# Side-chain swaps in a minibinder for a Paraburkholderia MerR family DNA-binding protein

Target sequence: MSEIRDLLDVYESPTDTVPQLHAFLATVARHRDVLERQLDDLNATLEDLAQYETQARALLENGSRETRSA

Starting binder: SNLLERFENQFDAILSSLREFRSDLESIYDDFVALIEALEREGGSGESLERLKEIKSIIEKLIRMVDDWIRQTERMKADAKAIISELIRALSS

Predicted complex (target, then binder):
């Protein structure tokens, strides 16, 4: 990741007009944007999973207490 | 069940996007190879050609990184299915 950023930061040569470089940069930007949005969606689902984890942990604790009282 | 379906759909969407990214990078890599070879055939050399070769190397590294992402995402999907299925059984009993 940082290697790509470093090259992009110092890349000010006449080759900036090369169509292949523009296509590469456009492709990376497009896919990065899509993946960032998909990451946001996954993070939202992970928040819901954390709630289910709390419920399951509570059931495990209640099960342990019920077993001891029997 | 809703949670498992959501994860599976989200992982499948990520996998589709990663495979498309890999395919696009492969096409771009081939374009850079062709460009570099054409410039070398014309007697080209120097800093600009070396920068293009560096970018080609970066594209190759990106392709390998995306391949790793695909494999990791496939593993996470399988693991999530197993874990969530077990959680659903625990909550249903």
């Amino acid at each position: 990741m940082s290697e790509i950023r470093d090259l992009l930061d110092v890349y000010e040569s006449p080759t900036d007009t090369v169509p292949q470089l523009h296509a590469f940069l456009a492709t990376v930007a497009r896919h990065r944007d899509v993946l960032e949005r998909q990451l946001d969606d996954l993070n939202a689902t992970l928040e819901d999973l954390a709630q289910y984890e709390t419920q399951a942990r509570a059931l495990l604790e209640n099960g342990s207490r019920e077993t001891r009282s029997a | 069940s809703n949670l498992l379906e959501r994860f599976e759909n989200q992982f499948d969407a990520i996998l589709s996007s990663l495979r498309e990214f890999r395919s696009d990078l492969e096409s771009i890599y081939d374009d850079f190879v062709a460009l570099i070879e054409a410039l070398e055939r014309e007697g080209g050399s120097g800093e600009s050609l070396e920068r293009l070769k560096e970018i080609k190397s970066i594209i190759e590294k990106l392709i390998r990184m995306v391949d790793d992402w695909i494999r990791q995402t496939e593993r996470m999907k399988a693991d999530a299915k197993a874990i969530i299925s077990e959680l659903i059984r625990a909550l249903s009993s």

All structures and outcomes here were computed from predicted complexes and their interfaces, and none was measured.

## Around the target's L49 and Y52

Versus the starting design, the I83->R mutant was probably the stronger binder. I83, in the binder's second helix, had made no steady contact. Arginine lay against the target's L49 and formed a salt bridge with its E53, suggesting that a long side chain with a positive tip suited this mixed surface. Although the binder's D24 lost its salt bridge to the target's R30, the mutant became the running best.

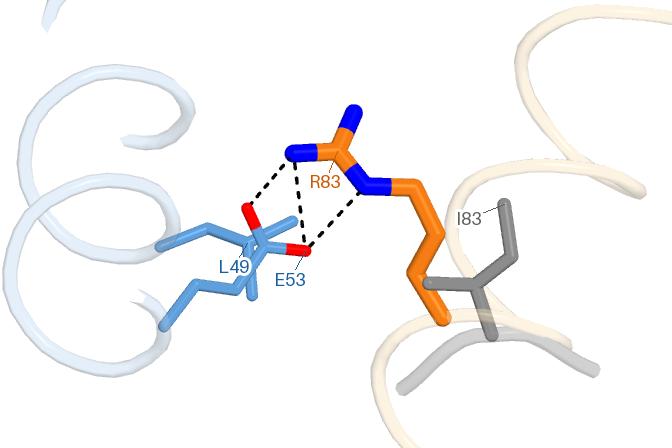
I83->R beside the target's L49 and E53, with the old side chain gray, the new one orange and target residues blue. In every panel, a dashed line is a polar contact in that particular model; a bond that most other predictions lack is treated as absent in the text.

L3->I, placed in the running best, shifted predicted binding unfavorably. Near the start of the first helix, leucine had rested on the target's L49 and Y52, and isoleucine added T45 and D48. However, the pose moved, and the binder's R83 lost both partners, which may have outweighed the additions. L3 stayed.

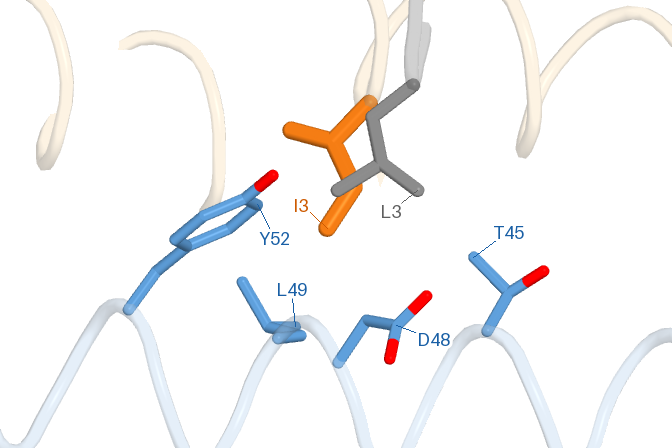
L3->I with the target's T45, D48, L49 and Y52.

The mutant combining L62->P, L87->A and L91->M was classed as strongly affinity-reducing in the prediction. In the second helix, position 87 gave up the target's Y52 and E53, and position 91 gave up A56. P62 still touched the target's F24, but proline lacks a backbone hydrogen-bond donor and may have strained the helix. No single swap could be blamed, and all were dropped.

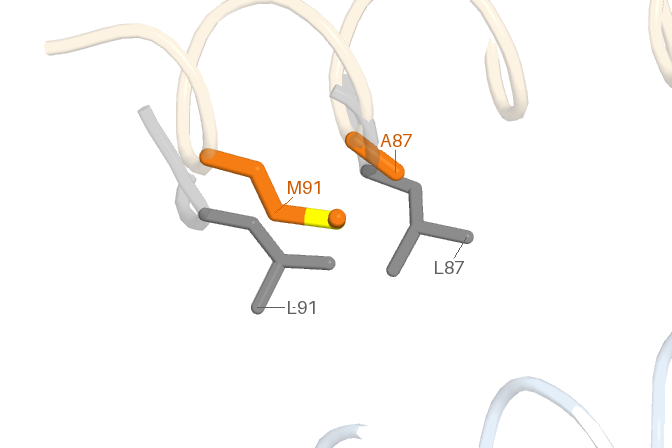
L87->A and L91->M, with the old binder laid onto the new pose and no target residue close enough to draw.

## Around the target's F24 and T27

When I28->F and L91->F went into the binder, predicted affinity rose. In the first helix, F28 kept isoleucine's contacts with the target's F24 and T27 and added A23. Near the binder's C-terminus, F91 extended from the target's A56 to L59. Both rings plausibly covered more nonpolar surface, though their contributions were not separated. The pair joined the running best.

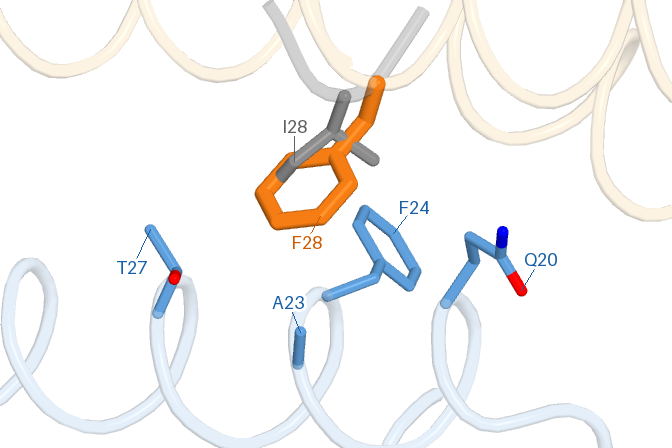
I28->F with the target's Q20, A23, F24 and T27.

With F11->M and F28->M, the binder was expected to grip far more loosely than the running best. M11 still met the target's L42, but M28 retained A23 and F24 without T27. The binder's F7 and R83 also came away from the target's L49. Flexible methionines may have supported the interface less well than rigid rings, and both phenylalanines stayed.

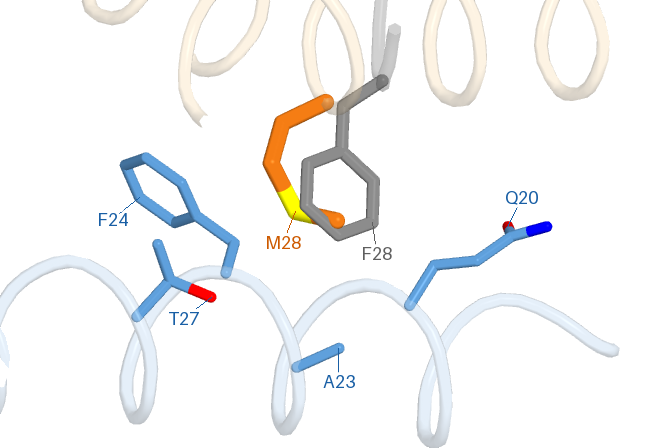
F28->M with the target's Q20, A23, F24 and T27.

Versus the running best, the mutant with A13->V, D24->H and I55->L was probably the weaker binder. V13 leaned on the target's Q38, replacing a backbone hydrogen bond. H24 preserved aspartate's contact with the target's T27 and hydrogen bond to H31, while L55 reached the target's F24 as well as L21. The binder's L35 left the target's Q20. These small changes did not clearly explain the decline, and the swaps were discarded.

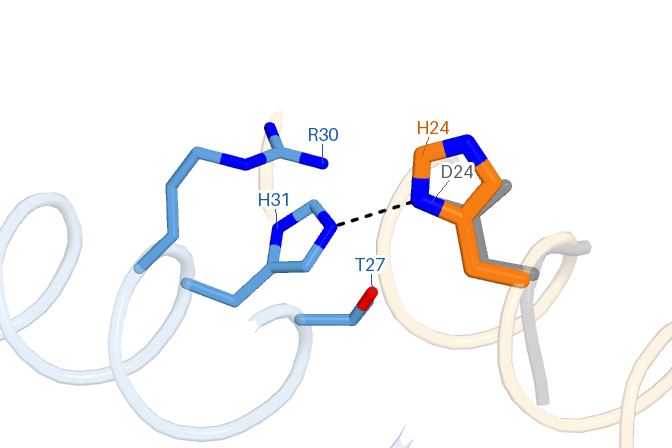
D24->H near the target's T27, R30 and H31, with the old binder laid onto the new pose.

## The target's helix from L42 to E53

R51->I, R83->W and L87->H together shifted predicted binding very unfavorably, and the model could not place the mutant with confidence. In the running best, R51 had only grazed the target's P14 and D16, R83 had engaged L49 and E53, and L87 had covered Y52 and E53. Tryptophan could not supply the salt bridge, but any explanation remained tentative without a reliable structure. None was kept.

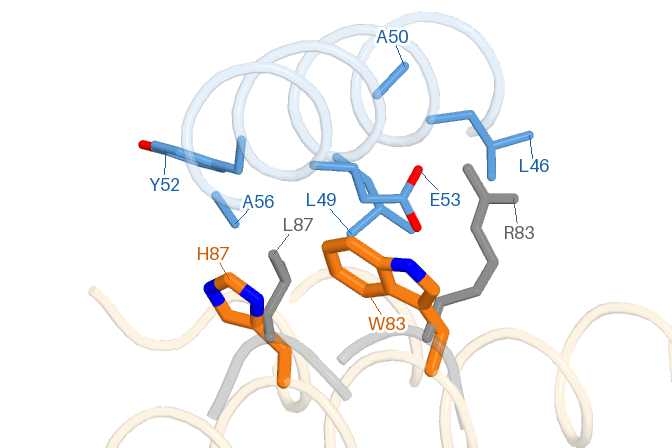
R83->W and L87->H laid onto the earlier design's pose, near the target's L46, L49, A50, Y52, E53 and A56.

The F7->L mutant was classed as affinity-enhancing in the prediction. In the first helix, phenylalanine had spanned the target's L42, T45, L46 and L49, whereas leucine met only T45 and L46. The binder's I84 picked up the target's L49, although its R6 lost a hydrogen bond to T45. A smaller side chain perhaps let the helices settle together more comfortably. L7 was carried forward.

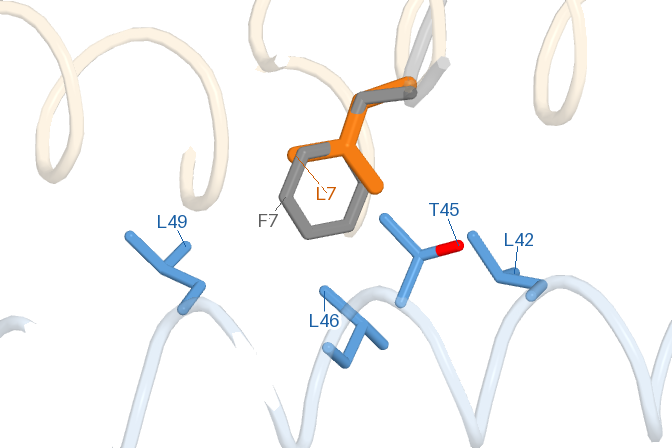
F7->L with the target's L42, T45, L46 and L49.

When R83->Q went into the binder, predicted affinity fell sharply. Shorter and uncharged, glutamine only brushed the target's L49 and E53 and made no salt bridge. The binder's L7, I55 and W69 also lost contacts. Together with the earlier isoleucine, this suggested that position 83 benefited from reach and positive charge. Arginine stayed.

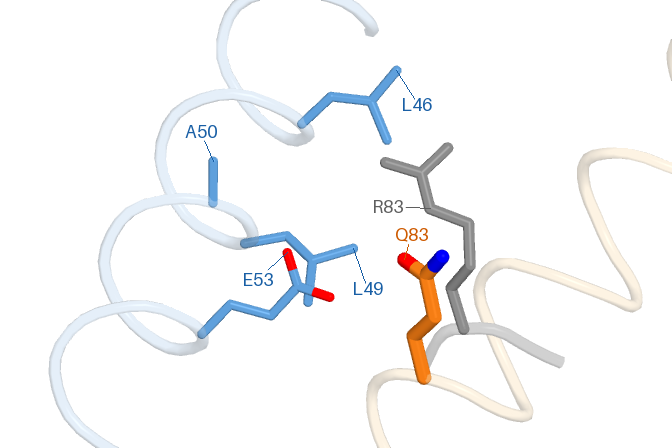
R83->Q with the target's L46, L49, A50 and E53.

With L7->I, the binder was expected to hold about as tightly as the running best. Isoleucine kept the target's T45 but lost L46, so a medium aliphatic side chain seemed to matter more than its exact branching. Leucine was retained.

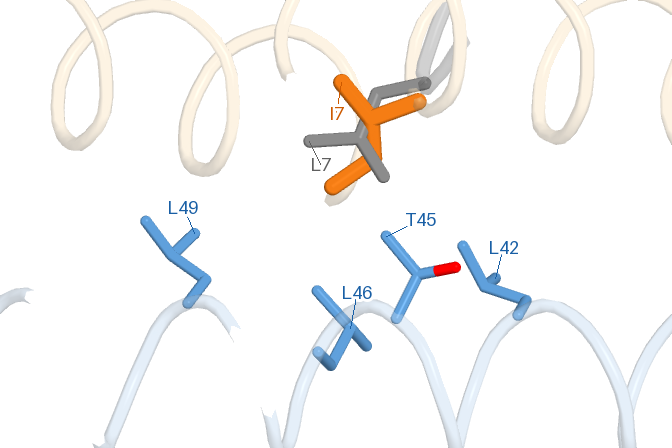
L7->I with the target's L42, T45, L46 and L49.

## The target's surface from Q20 to L39

Versus the running best, the mutant with A13->G, E20->D and E54->R was probably an equally good binder. Alanine had only skimmed the target's Q38, while glycine hydrogen-bonded to it through the backbone. The shorter D20 drew back from the target's H31, and position 54 traded a marginal contact with the target's Y11 for one with V10. These changes were either minor or offsetting, and were not adopted.

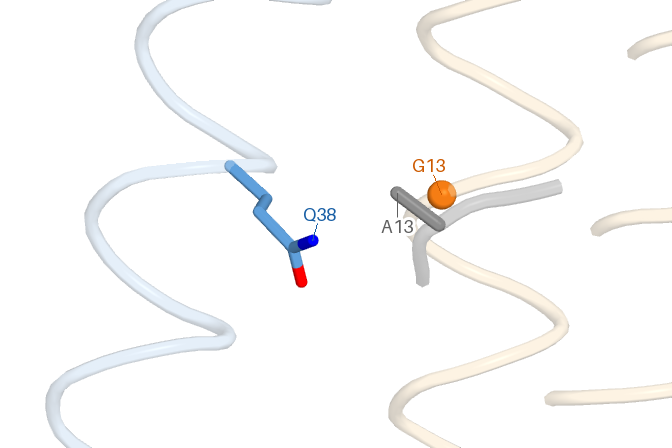
A13->G beside the target's Q38.

L35->E, placed in the running best, left predicted binding about where it was. This first-helix position lost its contact with the target's Q20, and the binder's I55 lost the target's Y11. Neither contact appeared essential, but glutamate offered no gain and leucine stayed.

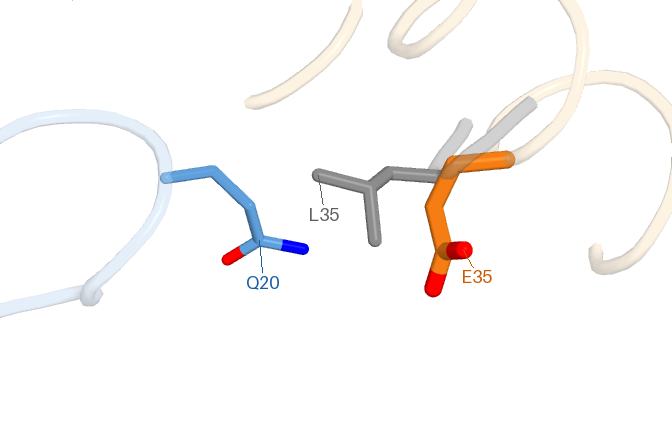
The binder's L35->E swap near the target's Q20.

The mutant combining I14->F, L87->A and A90->I was classed as affinity-enhancing in the prediction. I14 had touched the target's Q38 and L42, whereas F14 covered its L35, Q38 and L39. A87 kept the target's Y52 but released E53. Position 90, previously without a steady partner, now reached the target's A56, L59 and L60, and the binder's F91 spread onto Y52 and Q55.

Broader coverage of the target's leucines was a plausible cause, though no swap was isolated. L87->A had also appeared in a much weaker predicted binder, so its own effect remained unclear. All three entered the running best.

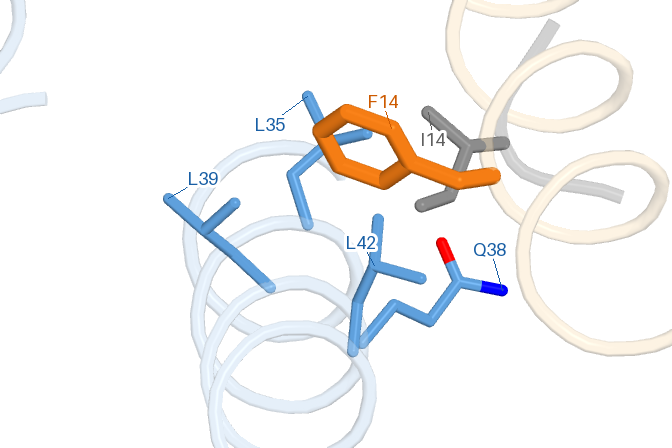
I14->F with the target's L35, Q38, L39 and L42.

## The binder's C-terminal end and polar edges

When F91->I went into the binder, predicted affinity held. Isoleucine met the same target residues, Y52, Q55, A56 and L59, although the binder's I90 lost L59. In this setting, branched hydrophobic bulk apparently served as well as a ring. F91 was retained.

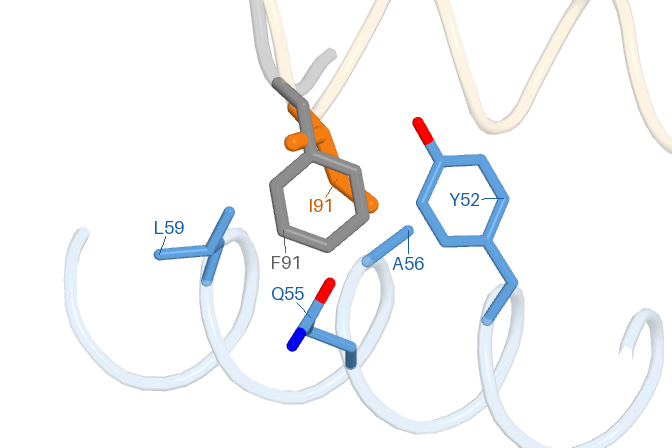
F91->I with the target's Y52, Q55, A56 and L59.

With I88->D, the binder was expected to grip about as tightly as the running best. Isoleucine had scarcely reached the target's Y52, while aspartate hydrogen-bonded to it. The binder's I90 again lost the target's L59. That loss, or the cost of drawing aspartate out of water, may have cancelled the benefit, and the swap was left out.

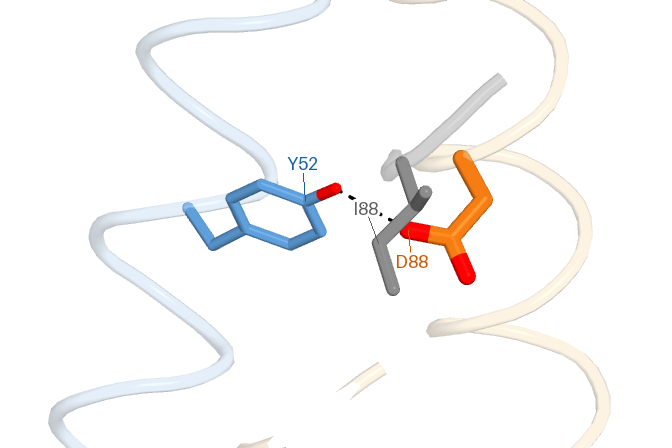
I88->D beside the target's Y52.

Versus the running best, the mutant with Q10->D, D31->R and A38->K probably bound equally well. In the first helix, D10 kept glutamine's contact with the target's L42 and hydrogen bond to T45, and added D41. Positions 31 and 38 had lacked steady partners, but R31 now hydrogen-bonded to the target's Q20 and K38 touched its T15. Contacts lost by the binder's R6, L7 and F21 may have balanced these gains. The swaps were not kept.

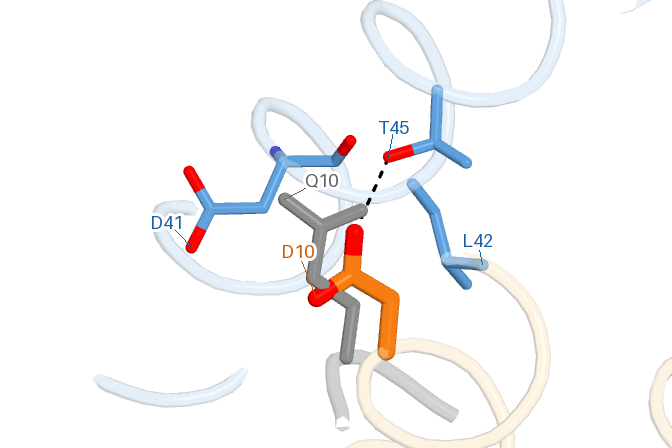
Q10->D with the target's D41, L42 and T45.

E47->R with I88->D left predicted binding essentially unchanged. Position 47, in the second helix, had no steady partner with either charge. D88 again hydrogen-bonded to the target's Y52 while the binder's I90 lost L59, echoing the single mutant. Neither swap was adopted.

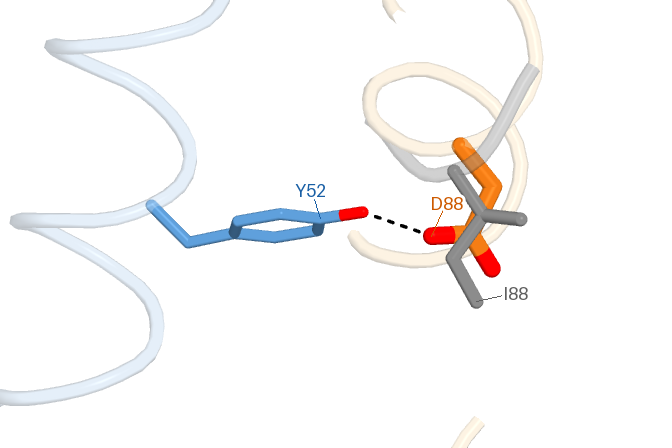
I88->D, from the double mutant, beside the target's Y52.

## The complex as a whole

The overall best carried F7->L, I14->F, I28->F, I83->R, L87->A, A90->I and L91->F. It was predicted to bind far better than the starting design, with a confidently modelled interface.

Final binder: SNLLERLENQFDAFLSSLREFRSDLESFYDDFVALIEALEREGGSGESLERLKEIKSIIEKLIRMVDDWIRQTERMKADAKARISEAIRIFSS

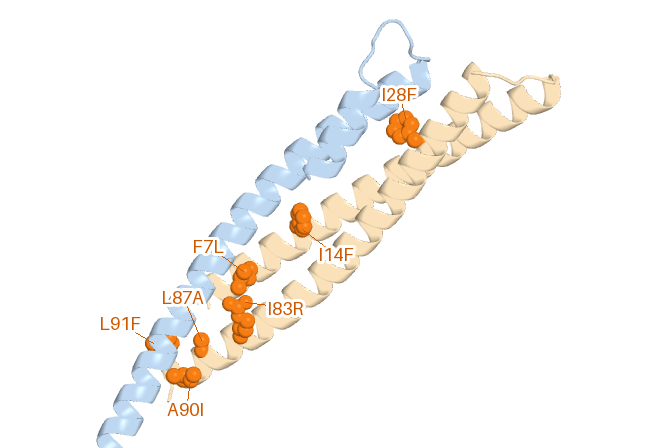
The whole final complex, with the target pale blue, the binder pale orange and side chains that differ from the start shown as orange spheres.

## What this target wants from a binder

The predictions favored broad hydrophobic coverage along the target's helices. In the binder's first helix, that meant leucine at 3 against the target's L49 and Y52, and leucine or isoleucine at 7 near T45. The best design also had phenylalanines at 11 against the target's L42 and L46, at 14 against L35 and L39, and at 28 against F24, although these were only tested alongside other swaps.

In the second helix, the clearest preference was for arginine at 83, lying across the target's L49 and pairing with E53. Sizeable hydrophobic side chains at 90 and 91 covered the target's A56 and L59, with phenylalanine and isoleucine comparable at 91. Polar support in the best design came from the binder's R6, Q10, S17 and D24, facing the target's D48, T45, Q38 and R30, respectively.

The predictions argued against isoleucine at 3 and losing arginine at 83. They also disfavored, with less certain attribution, paired methionines at 11 and 28 and proline within the second helix. Extra hydrogen bonds at the edges brought no net predicted gain in mutants that gave up packing elsewhere.